Side-chain variants of a nanobody against a SET domain lysine methyltransferase

A loop tryptophan, flanked by an aspartate and a valine, is the landmark of the site considered here, on a SET domain-containing protein-lysine N-methyltransferase from the Terrabacteria group. All complexes are computed models, and the binding outcomes drawn from them are predictions, not measurements.

Target sequence: MHPHRPDHWLHAAVEVRPSPIAGRGLFARAPIAAGTVVARLGGRLVDDAGLRAAFADADGYVDTIVVDAGRHLLLAPGGDIRFANHACDPNLGWADEYTLVATSGIAGGDELTSDYSTSTVDADWVLRCHCPSTRCRQMVTGEDWRIPQLQQRYAGWWPPYLQRLIDGSA

Starting nanobody (VHH): EVQLLESGGGEVQPGGSLRLSCAASGFTISEDQMHWYRQAPGKQREWVSTISDVGLTSYAESVKGRFTISRDNAKNTLYLQMSSLRAEDTAVYYCARNRPHFPPPQVWGQGTLVTVKP

Predicted starting complex, target first:
Amino acid sequence: MHPHRPDHWLHAAVEVRPSPIAGRGLFARAPIAAGTVVARLGGRLVDDAGLRAAFADADGYVDTIVVDAGRHLLLAPGGDIRFANHACDPNLGWADEYTLVATSGIAGGDELTSDYSTSTVDADWVLRCHCPSTRCRQMVTGEDWRIPQLQQRYAGWWPPYLQRLIDGSA
Amino acid sequence: EVQLLESGGGEVQPGGSLRLSCAASGFTISEDQMHWYRQAPGKQREWVSTISDVGLTSYAESVKGRFTISRDNAKNTLYLQMSSLRAEDTAVYYCARNRPHFPPPQVWGQGTLVTVKP
């Protein structure tokens, strides 16, 4: 039972469009100020066994984020937030386990992106990134929360679980 | 019912060639980032090669120039062409899938064994 279950919500200035990063992405149709809450994630909380069961399900694709040791949020199907793409120089960060905020001003027409290493700790997960940023890590992994430069750059914007891991490894 | 099935492994002499295949079902590979990994006995799983949804390729330094990743979207199949094989290429080879939206769990195949004989 999830003790905090906000309804799935996405800011009105955000829309889905074709993305040069990958497939479809989230874009600002009008400027979004730094600090604005962009999305609240809703879905079903599962343990590791529930996650494995979701993968075995023939009904389809599931997007997930880690929210605690052995605890995962399976994102609700049909929600547009699932189109947020990865970037190594992102403009979204976490206000809590379920809330994404703009970390800088986002101009109308700009894509909204997250650093996916802030939502997984899976050591076997790898994403090859080709973003144009000079900060592009090229290989993004579920171990990236251990990188001191990222810990500093994203200070204040880690989800609480990953922040606890960072604090415990200092 | 997302599934990946590797095939094409076997025994080969040093300097030889093999072509691995990874048949996908339950999703369309052209929309995803697809990977080859390998794992030798007693070693950690090692990234080998990636092809993006737009066809950009990348390779581990140890295989650059010898291995070529490709795909056939009509057959929903990923390939790894391996040439100039060396003993250190002996491993179980896995294909894997990532979606580009939020970090979905990776989907792995069961693997296909490549043995390069001395």

Numbering is sequential along each chain and follows no antibody scheme. Each round mutates the template, meaning the best binder so far.

1. P105Y replaces a proline in the binder's CDR3 loop, whose contacts are unknown because the starting design cannot be placed reliably on the target. The call for this mutation is that predicted binding is sharply up. A defined complex appears, with Tyr105 against target Phe55. Aromatic packing may explain the gain, as may release of the proline's backbone constraint. This variant becomes the template.

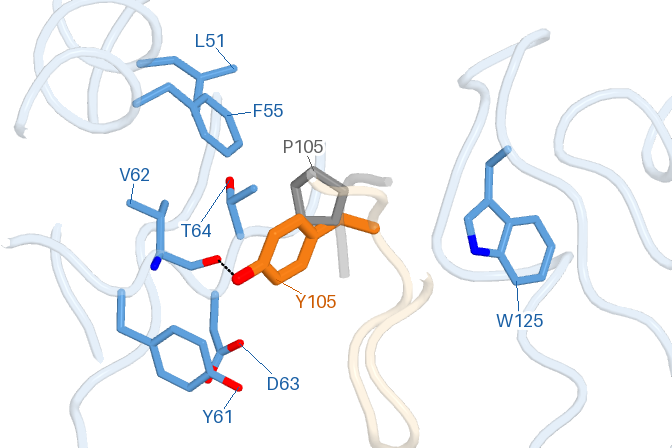
Binder mutation P105Y, with the old side chain in gray, the new in orange, and target residues including Phe55, Tyr61 and Asp63 in blue. These views use one predicted model apiece and draw its polar contacts as dashes; the text goes by what most predictions agree on, which may be fewer bonds.

2. N98I and P103R alter CDR3, where Asn98 hydrogen-bonds to the backbone of target Val126 and Pro103 rests on target Asp63, Ile65 and Leu75. When both are introduced, the complex is predicted to be much weaker. No dependable pose emerges. Isoleucine cannot form the side-chain hydrogen bond, and arginine may fit poorly in a compact, partly nonpolar space, so either could be responsible.

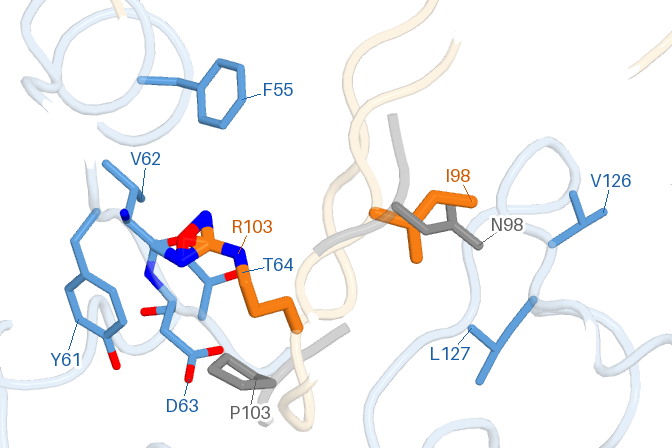
P103R and N98I, with target Asp63, Thr64 and Val126.

3. N98L changes only the asparagine that bonds to the backbone of target Val126. Predicted affinity following this mutation turns out far lower. The binder no longer settles into a defined position. Leucine is close to asparagine in size and shape, which suggests that the polar amide is what matters.

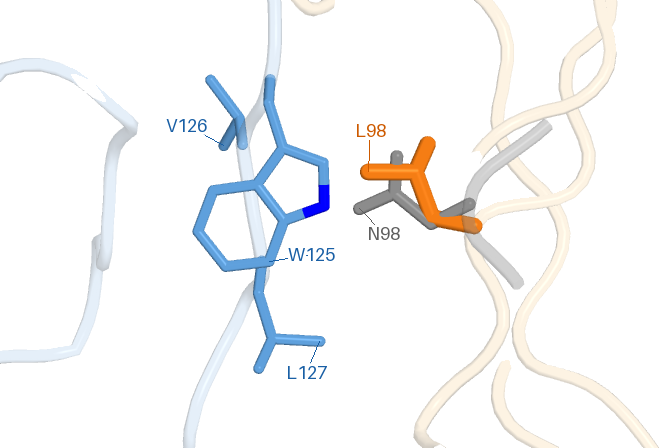
N98L, with target Trp125, Val126 and Leu127.

4. L56T shortens a CDR2 leucine lying against target His130, while N98L again replaces the partner of target Val126. Carrying both, the binder is predicted to be severely impaired relative to the template. Its placement is unresolved. Since N98L alone causes a large loss, the round says little about Thr56.

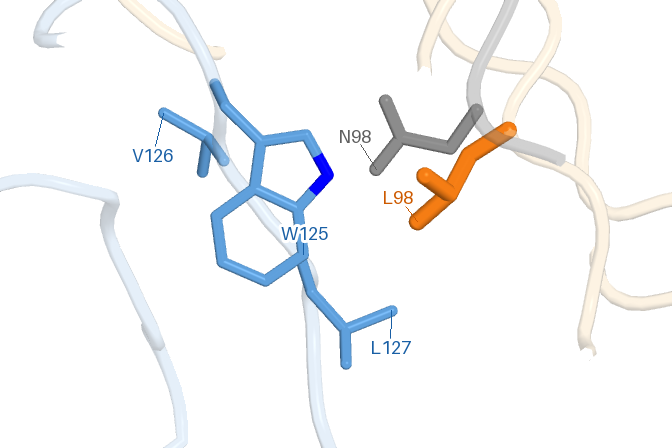
The N98L mutation of this pair, beside target Trp125, Val126 and Leu127.

5. P104M replaces a CDR3 proline nestled among target Tyr116, Ser119, Thr120 and Trp125. With this mutation, predicted binding suffers. Met104 meets target Phe55 instead, and binder Pro103 loses target Ile65, although binder Ser52 and Leu56 gain contact with target Arg128. The proline ring probably holds a turn that seats both itself and its neighbour.

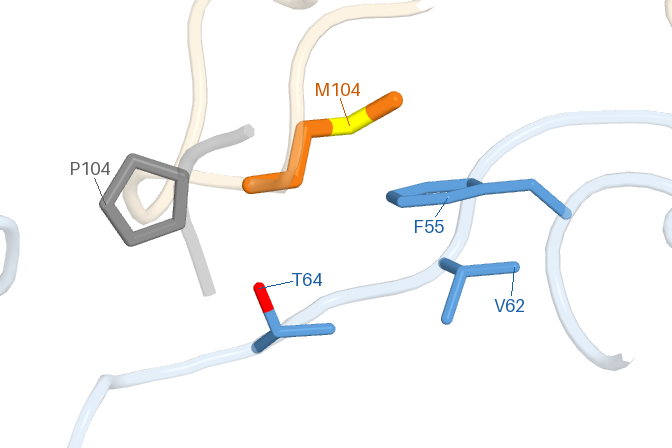
P104M near target Phe55, Val62 and Thr64, with the old binder laid onto the new pose.

6. D53Y replaces a CDR2 aspartate that grazes target Ala22, and P103Y replaces the proline on target Asp63, Ile65 and Leu75. The predicted outcome for engagement of the target is a large loss. The model offers no trustworthy arrangement. Tyrosine may crowd the proline's space or reshape the loop, though D53Y could also contribute.

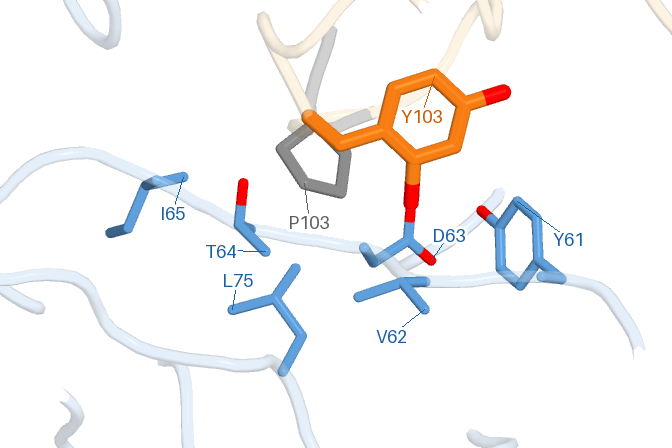
P103Y, with target Asp63, Ile65 and Leu75.

7. N98F and P104T replace, respectively, the asparagine bonded to target Val126 and the proline against target Tyr116, Ser119, Thr120 and Trp125. The call for this pair is that predicted binding is steeply down. New contacts cannot be assigned. Loss of the amide and of the proline's constraint would fit rounds 3 and 5, but their shares are unknown.

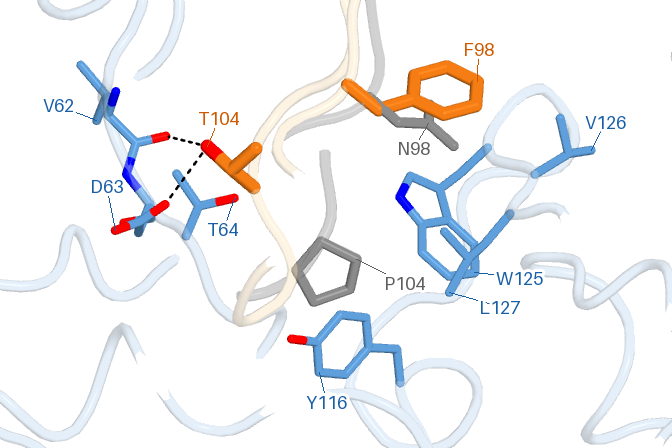
P104T and N98F, with target Tyr116, Trp125 and Val126.

8. L56I alters the leucine on target His130, and F102Y adds a hydroxyl to CDR3 Phe102. That phenylalanine occupies a pocket of target Leu41, Ile65, Ile81, Arg82, Ala84, Trp94 and Tyr116, and its backbone hydrogen-bonds to target Arg82 and Tyr116. When the two mutations are introduced, the modelled complex is far weaker. It has no reliable geometry. Burying a hydroxyl in this largely nonpolar pocket may be costly, although L56I cannot be excluded as a cause.

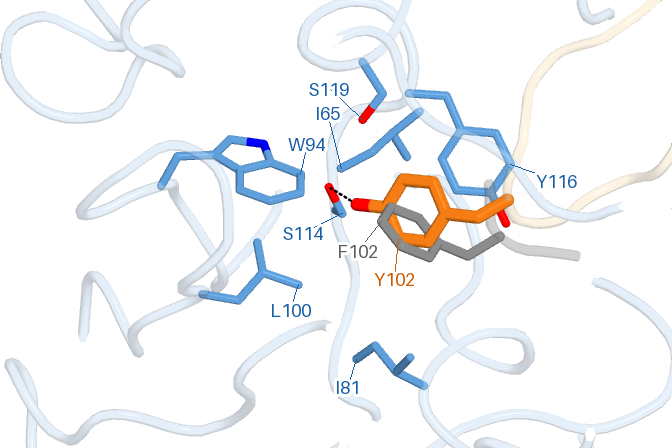
F102Y, with target Ile65, Ile81, Trp94 and Tyr116.

9. F102W enlarges the ring in that pocket, while Q106M replaces a CDR3 glutamine that touches target Trp125 and bonds to the backbone of target Asp124 and Val126. Predicted affinity following these mutations turns out higher. Trp102 keeps the backbone bonds, trades target Ala84 for Leu75, and hydrogen-bonds to target Ser119. Met106 gives up the glutamine's bonds and lies along target Trp125 and Val126. Elsewhere, binder Ser52 reaches target Arg128, binder Pro100 meets target Tyr61, and binder His101 bonds to target Asn85. The indole plausibly fills the pocket better while supplying a donor, but neither mutation is tested alone. Both enter the template.

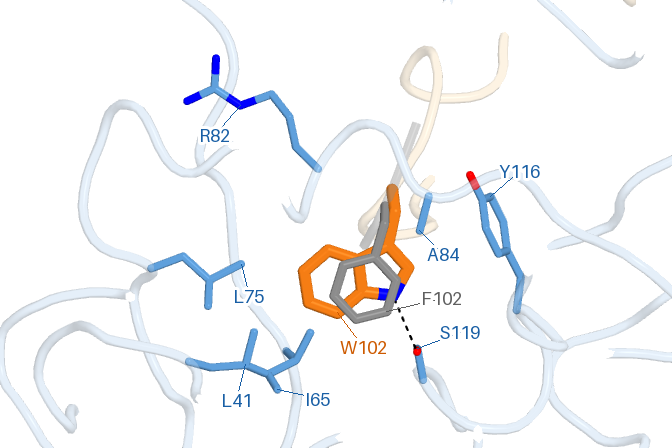
F102W, with target Leu41, Leu75, Tyr116 and Ser119.

10. Q33E puts a charge on a CDR1 residue that contacts target Leu127 and Arg128 and hydrogen-bonds to the latter's backbone. Carrying it, the binder is predicted to be greatly impaired relative to the template. Glu33 makes no lasting contact, despite the nearby arginine. Binder His35 loses target Val126 and binder Tyr37 loses target Asp124, while other framework contacts form. The target backbone probably needs a hydrogen-bond donor here, which a carboxylate lacks.

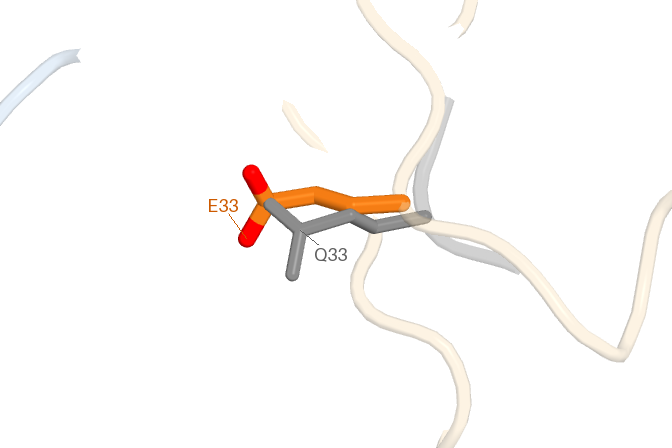
Q33E, with the old binder laid onto the new pose and no target residue close enough to draw.

11. S58I replaces a CDR2 serine hydrogen-bonded to target Arg128, and M106E replaces the methionine on target Trp125 and Val126. With this pair, predicted binding suffers badly. No credible pose is found. Isoleucine lacks the serine's hydroxyl, and glutamate would bring charge to a nonpolar patch near target Asp124; either might account for the loss.

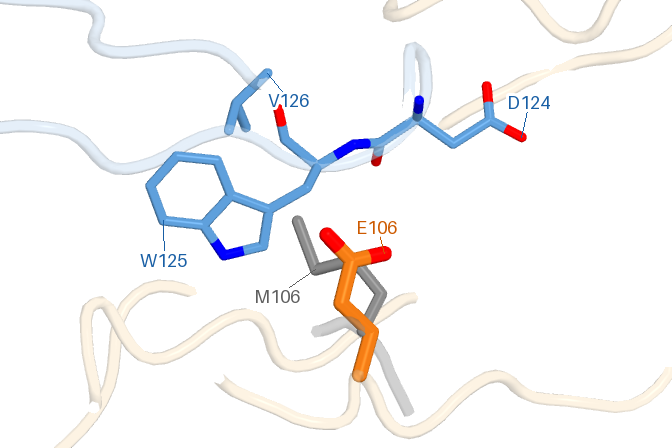
M106E near target Asp124, Trp125 and Val126, with the variant laid onto the earlier design's pose.

12. R99N and H101G shrink two CDR3 residues. Arg99 lies on target Tyr61 and forms a salt bridge with target Asp63, but is also close to the like charge of target Arg82. His101 touches target Gly23 and Arg24 and bonds to target Asn85. The predicted outcome for engagement of the target is an improvement. Asn99 only brushes target Asp63, and Gly101 only brushes target Arg82 and Tyr116. Binder Pro100 leaves target Tyr61, while binder Tyr105 now packs against and hydrogen-bonds to target Asp63. Reduced repulsion or a more accommodating backbone may outweigh the lost contacts. Both mutations are carried forward.

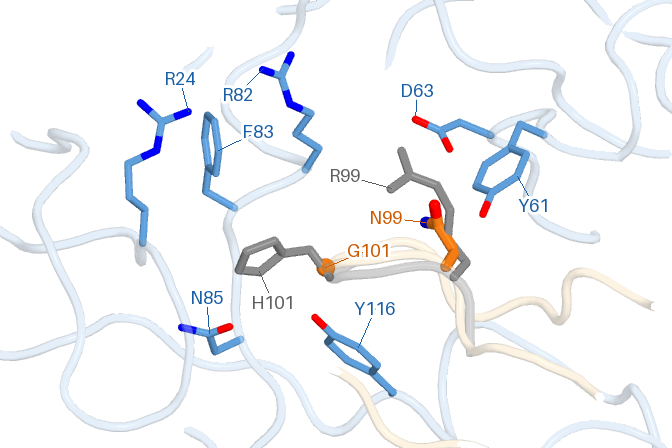
H101G and R99N, with target Tyr61, Asp63, Arg82 and Asn85.

13. N98M and W102M replace the asparagine bonded to target Val126 and the tryptophan in the pocket around target Trp94. The call for these mutations is that predicted binding is far down. The binder's position becomes uncertain. Methionine offers neither an amide nor a broad ring, and earlier results suggest that losing Asn98 could suffice.

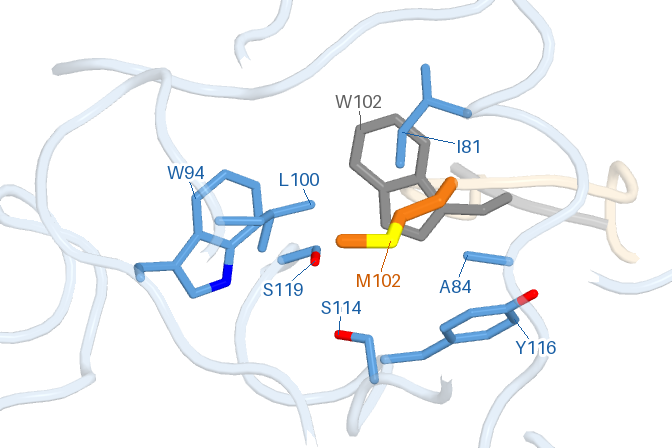
W102M, with target Ile81, Trp94, Tyr116 and Ser119.

14. P103K replaces the proline on target Asp63, Ile65 and Leu75, and V107T replaces a CDR3 valine on target Tyr61. When they are introduced, the complex is expected to be much weaker. Lys103 forms a salt bridge with target Asp122, bonds through its backbone to target Asp63, and touches target Thr64, Thr120 and Trp125. However, the pose shifts, Thr107 has no stable partner, and binder Gln33, His35 and Tyr37 lose contacts. The new charge pair apparently cannot offset this wider disturbance, to which either mutation may contribute.

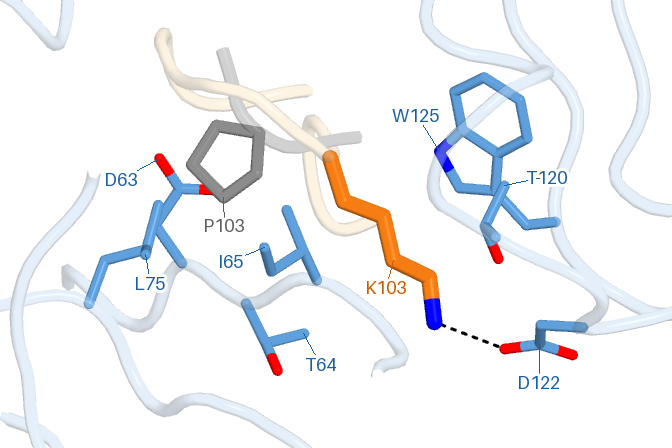
P103K, with target Asp63, Thr120, Asp122 and Trp125.

15. N99G removes a side chain that skims target Asp63, and P103T again replaces the proline on target Asp63, Ile65 and Leu75. Computed affinity following the pair turns out far lower. Gly99 scarcely reaches target Tyr61. Thr103 exchanges the proline's packing for hydrogen bonds to target Asp63 and Trp125, and binder Trp102 loses target Leu41 while gaining target Leu100 and Ser114. Polar bonds seem a poor substitute for the proline's fit, though the glycine may also loosen the loop.

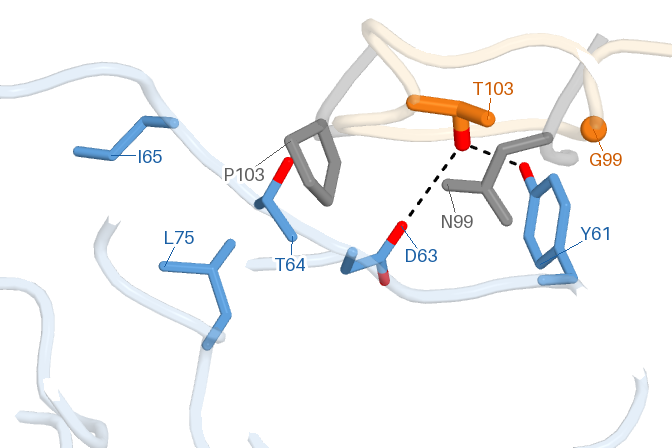
P103T and N99G, with target Tyr61, Asp63, Ile65 and Leu75.

16. V54R places a long, charged side chain where a CDR2 valine touches target His130. With this mutation, predicted binding is essentially unaffected. Arg54 keeps that contact and binder Ser52 gains a hydrogen bond to the same histidine, while binder Leu56 and Ser58 let go of target Arg128. These changes may roughly cancel. The template retains Val54.

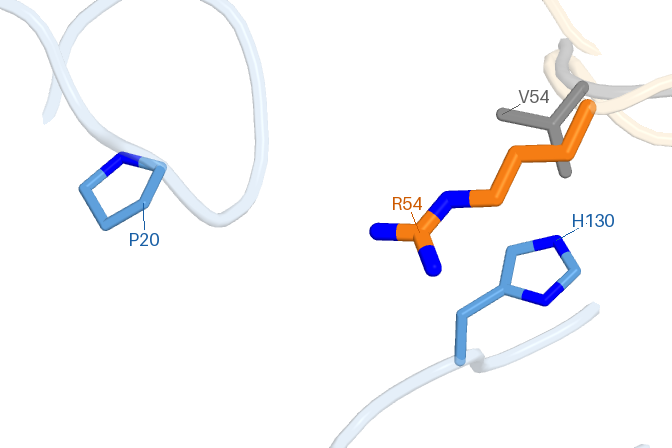
V54R, with target Pro20 and His130.

17. P103G removes the ring that rests on target Asp63, Ile65 and Leu75. Carrying this mutation alone, the binder is predicted to be strongly impaired relative to the template. Gly103 makes only glancing contact with target Thr64. Binder Trp102 loses its packing against target Ile81 and its backbone bond to target Tyr116, although the loop gains contacts with target Tyr61, Val62 and Asp63. Pro103 therefore seems to provide both packing and the rigidity that positions the tryptophan.

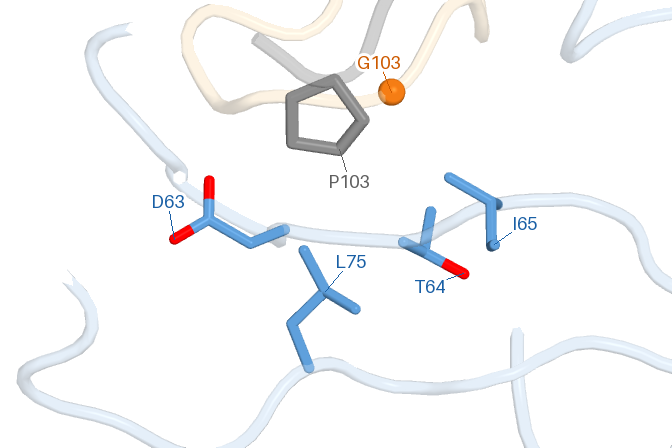
P103G, with target Asp63, Thr64, Ile65 and Leu75.

The best design overall is that of round 12, which carries R99N, H101G, F102W, P105Y and Q106M. It is predicted to bind far better than the start, and its interface is modelled with confidence.

Final sequence: EVQLLESGGGEVQPGGSLRLSCAASGFTISEDQMHWYRQAPGKQREWVSTISDVGLTSYAESVKGRFTISRDNAKNTLYLQMSSLRAEDTAVYYCARNNPGWPPYMVWGQGTLVTVKP

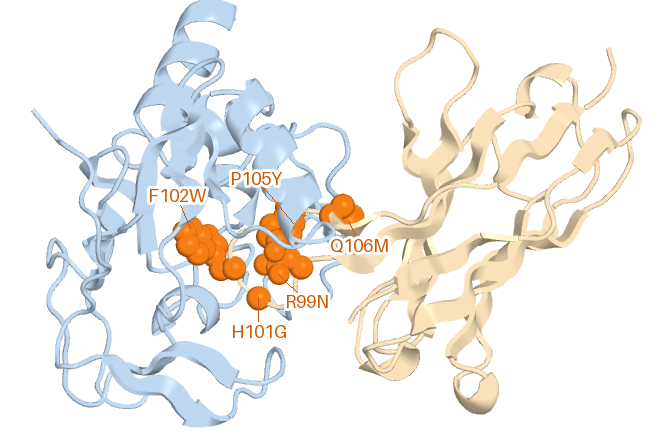
The final complex, with the target in pale blue, the binder in pale orange, and side chains that differ from the start as orange spheres.

Against this target, the predictions favor an interface built around CDR3. Binder position 102 suits a large aromatic residue in the pocket lined by target Ile65, Ile81, Trp94 and Tyr116, with tryptophan ranking best when accompanied by Met106 on target Trp125 and Val126. Prolines at 103 and 104 appear to shape this loop, whereas 105 favors tyrosine over proline, ending against target Tyr61 and Asp63. The smaller Asn99 and Gly101 are preferred as a pair, despite making little contact.

The predictions also favor neutral amides at binder positions 98 and 33, hydrogen-bonded to the backbone of target Val126 and Arg128. Framework Tyr37 and Arg45 add a hydrogen bond and a salt bridge to target Asp124, though neither is varied here, and binder position 54 accepts valine or arginine. The clearest things to avoid are a hydrophobic residue at 98, a carboxylate at 33, and replacement of Pro103 or Pro104. Tyrosine or methionine at 102 and glutamate at 106 are also disfavored, but only on the evidence of paired mutations.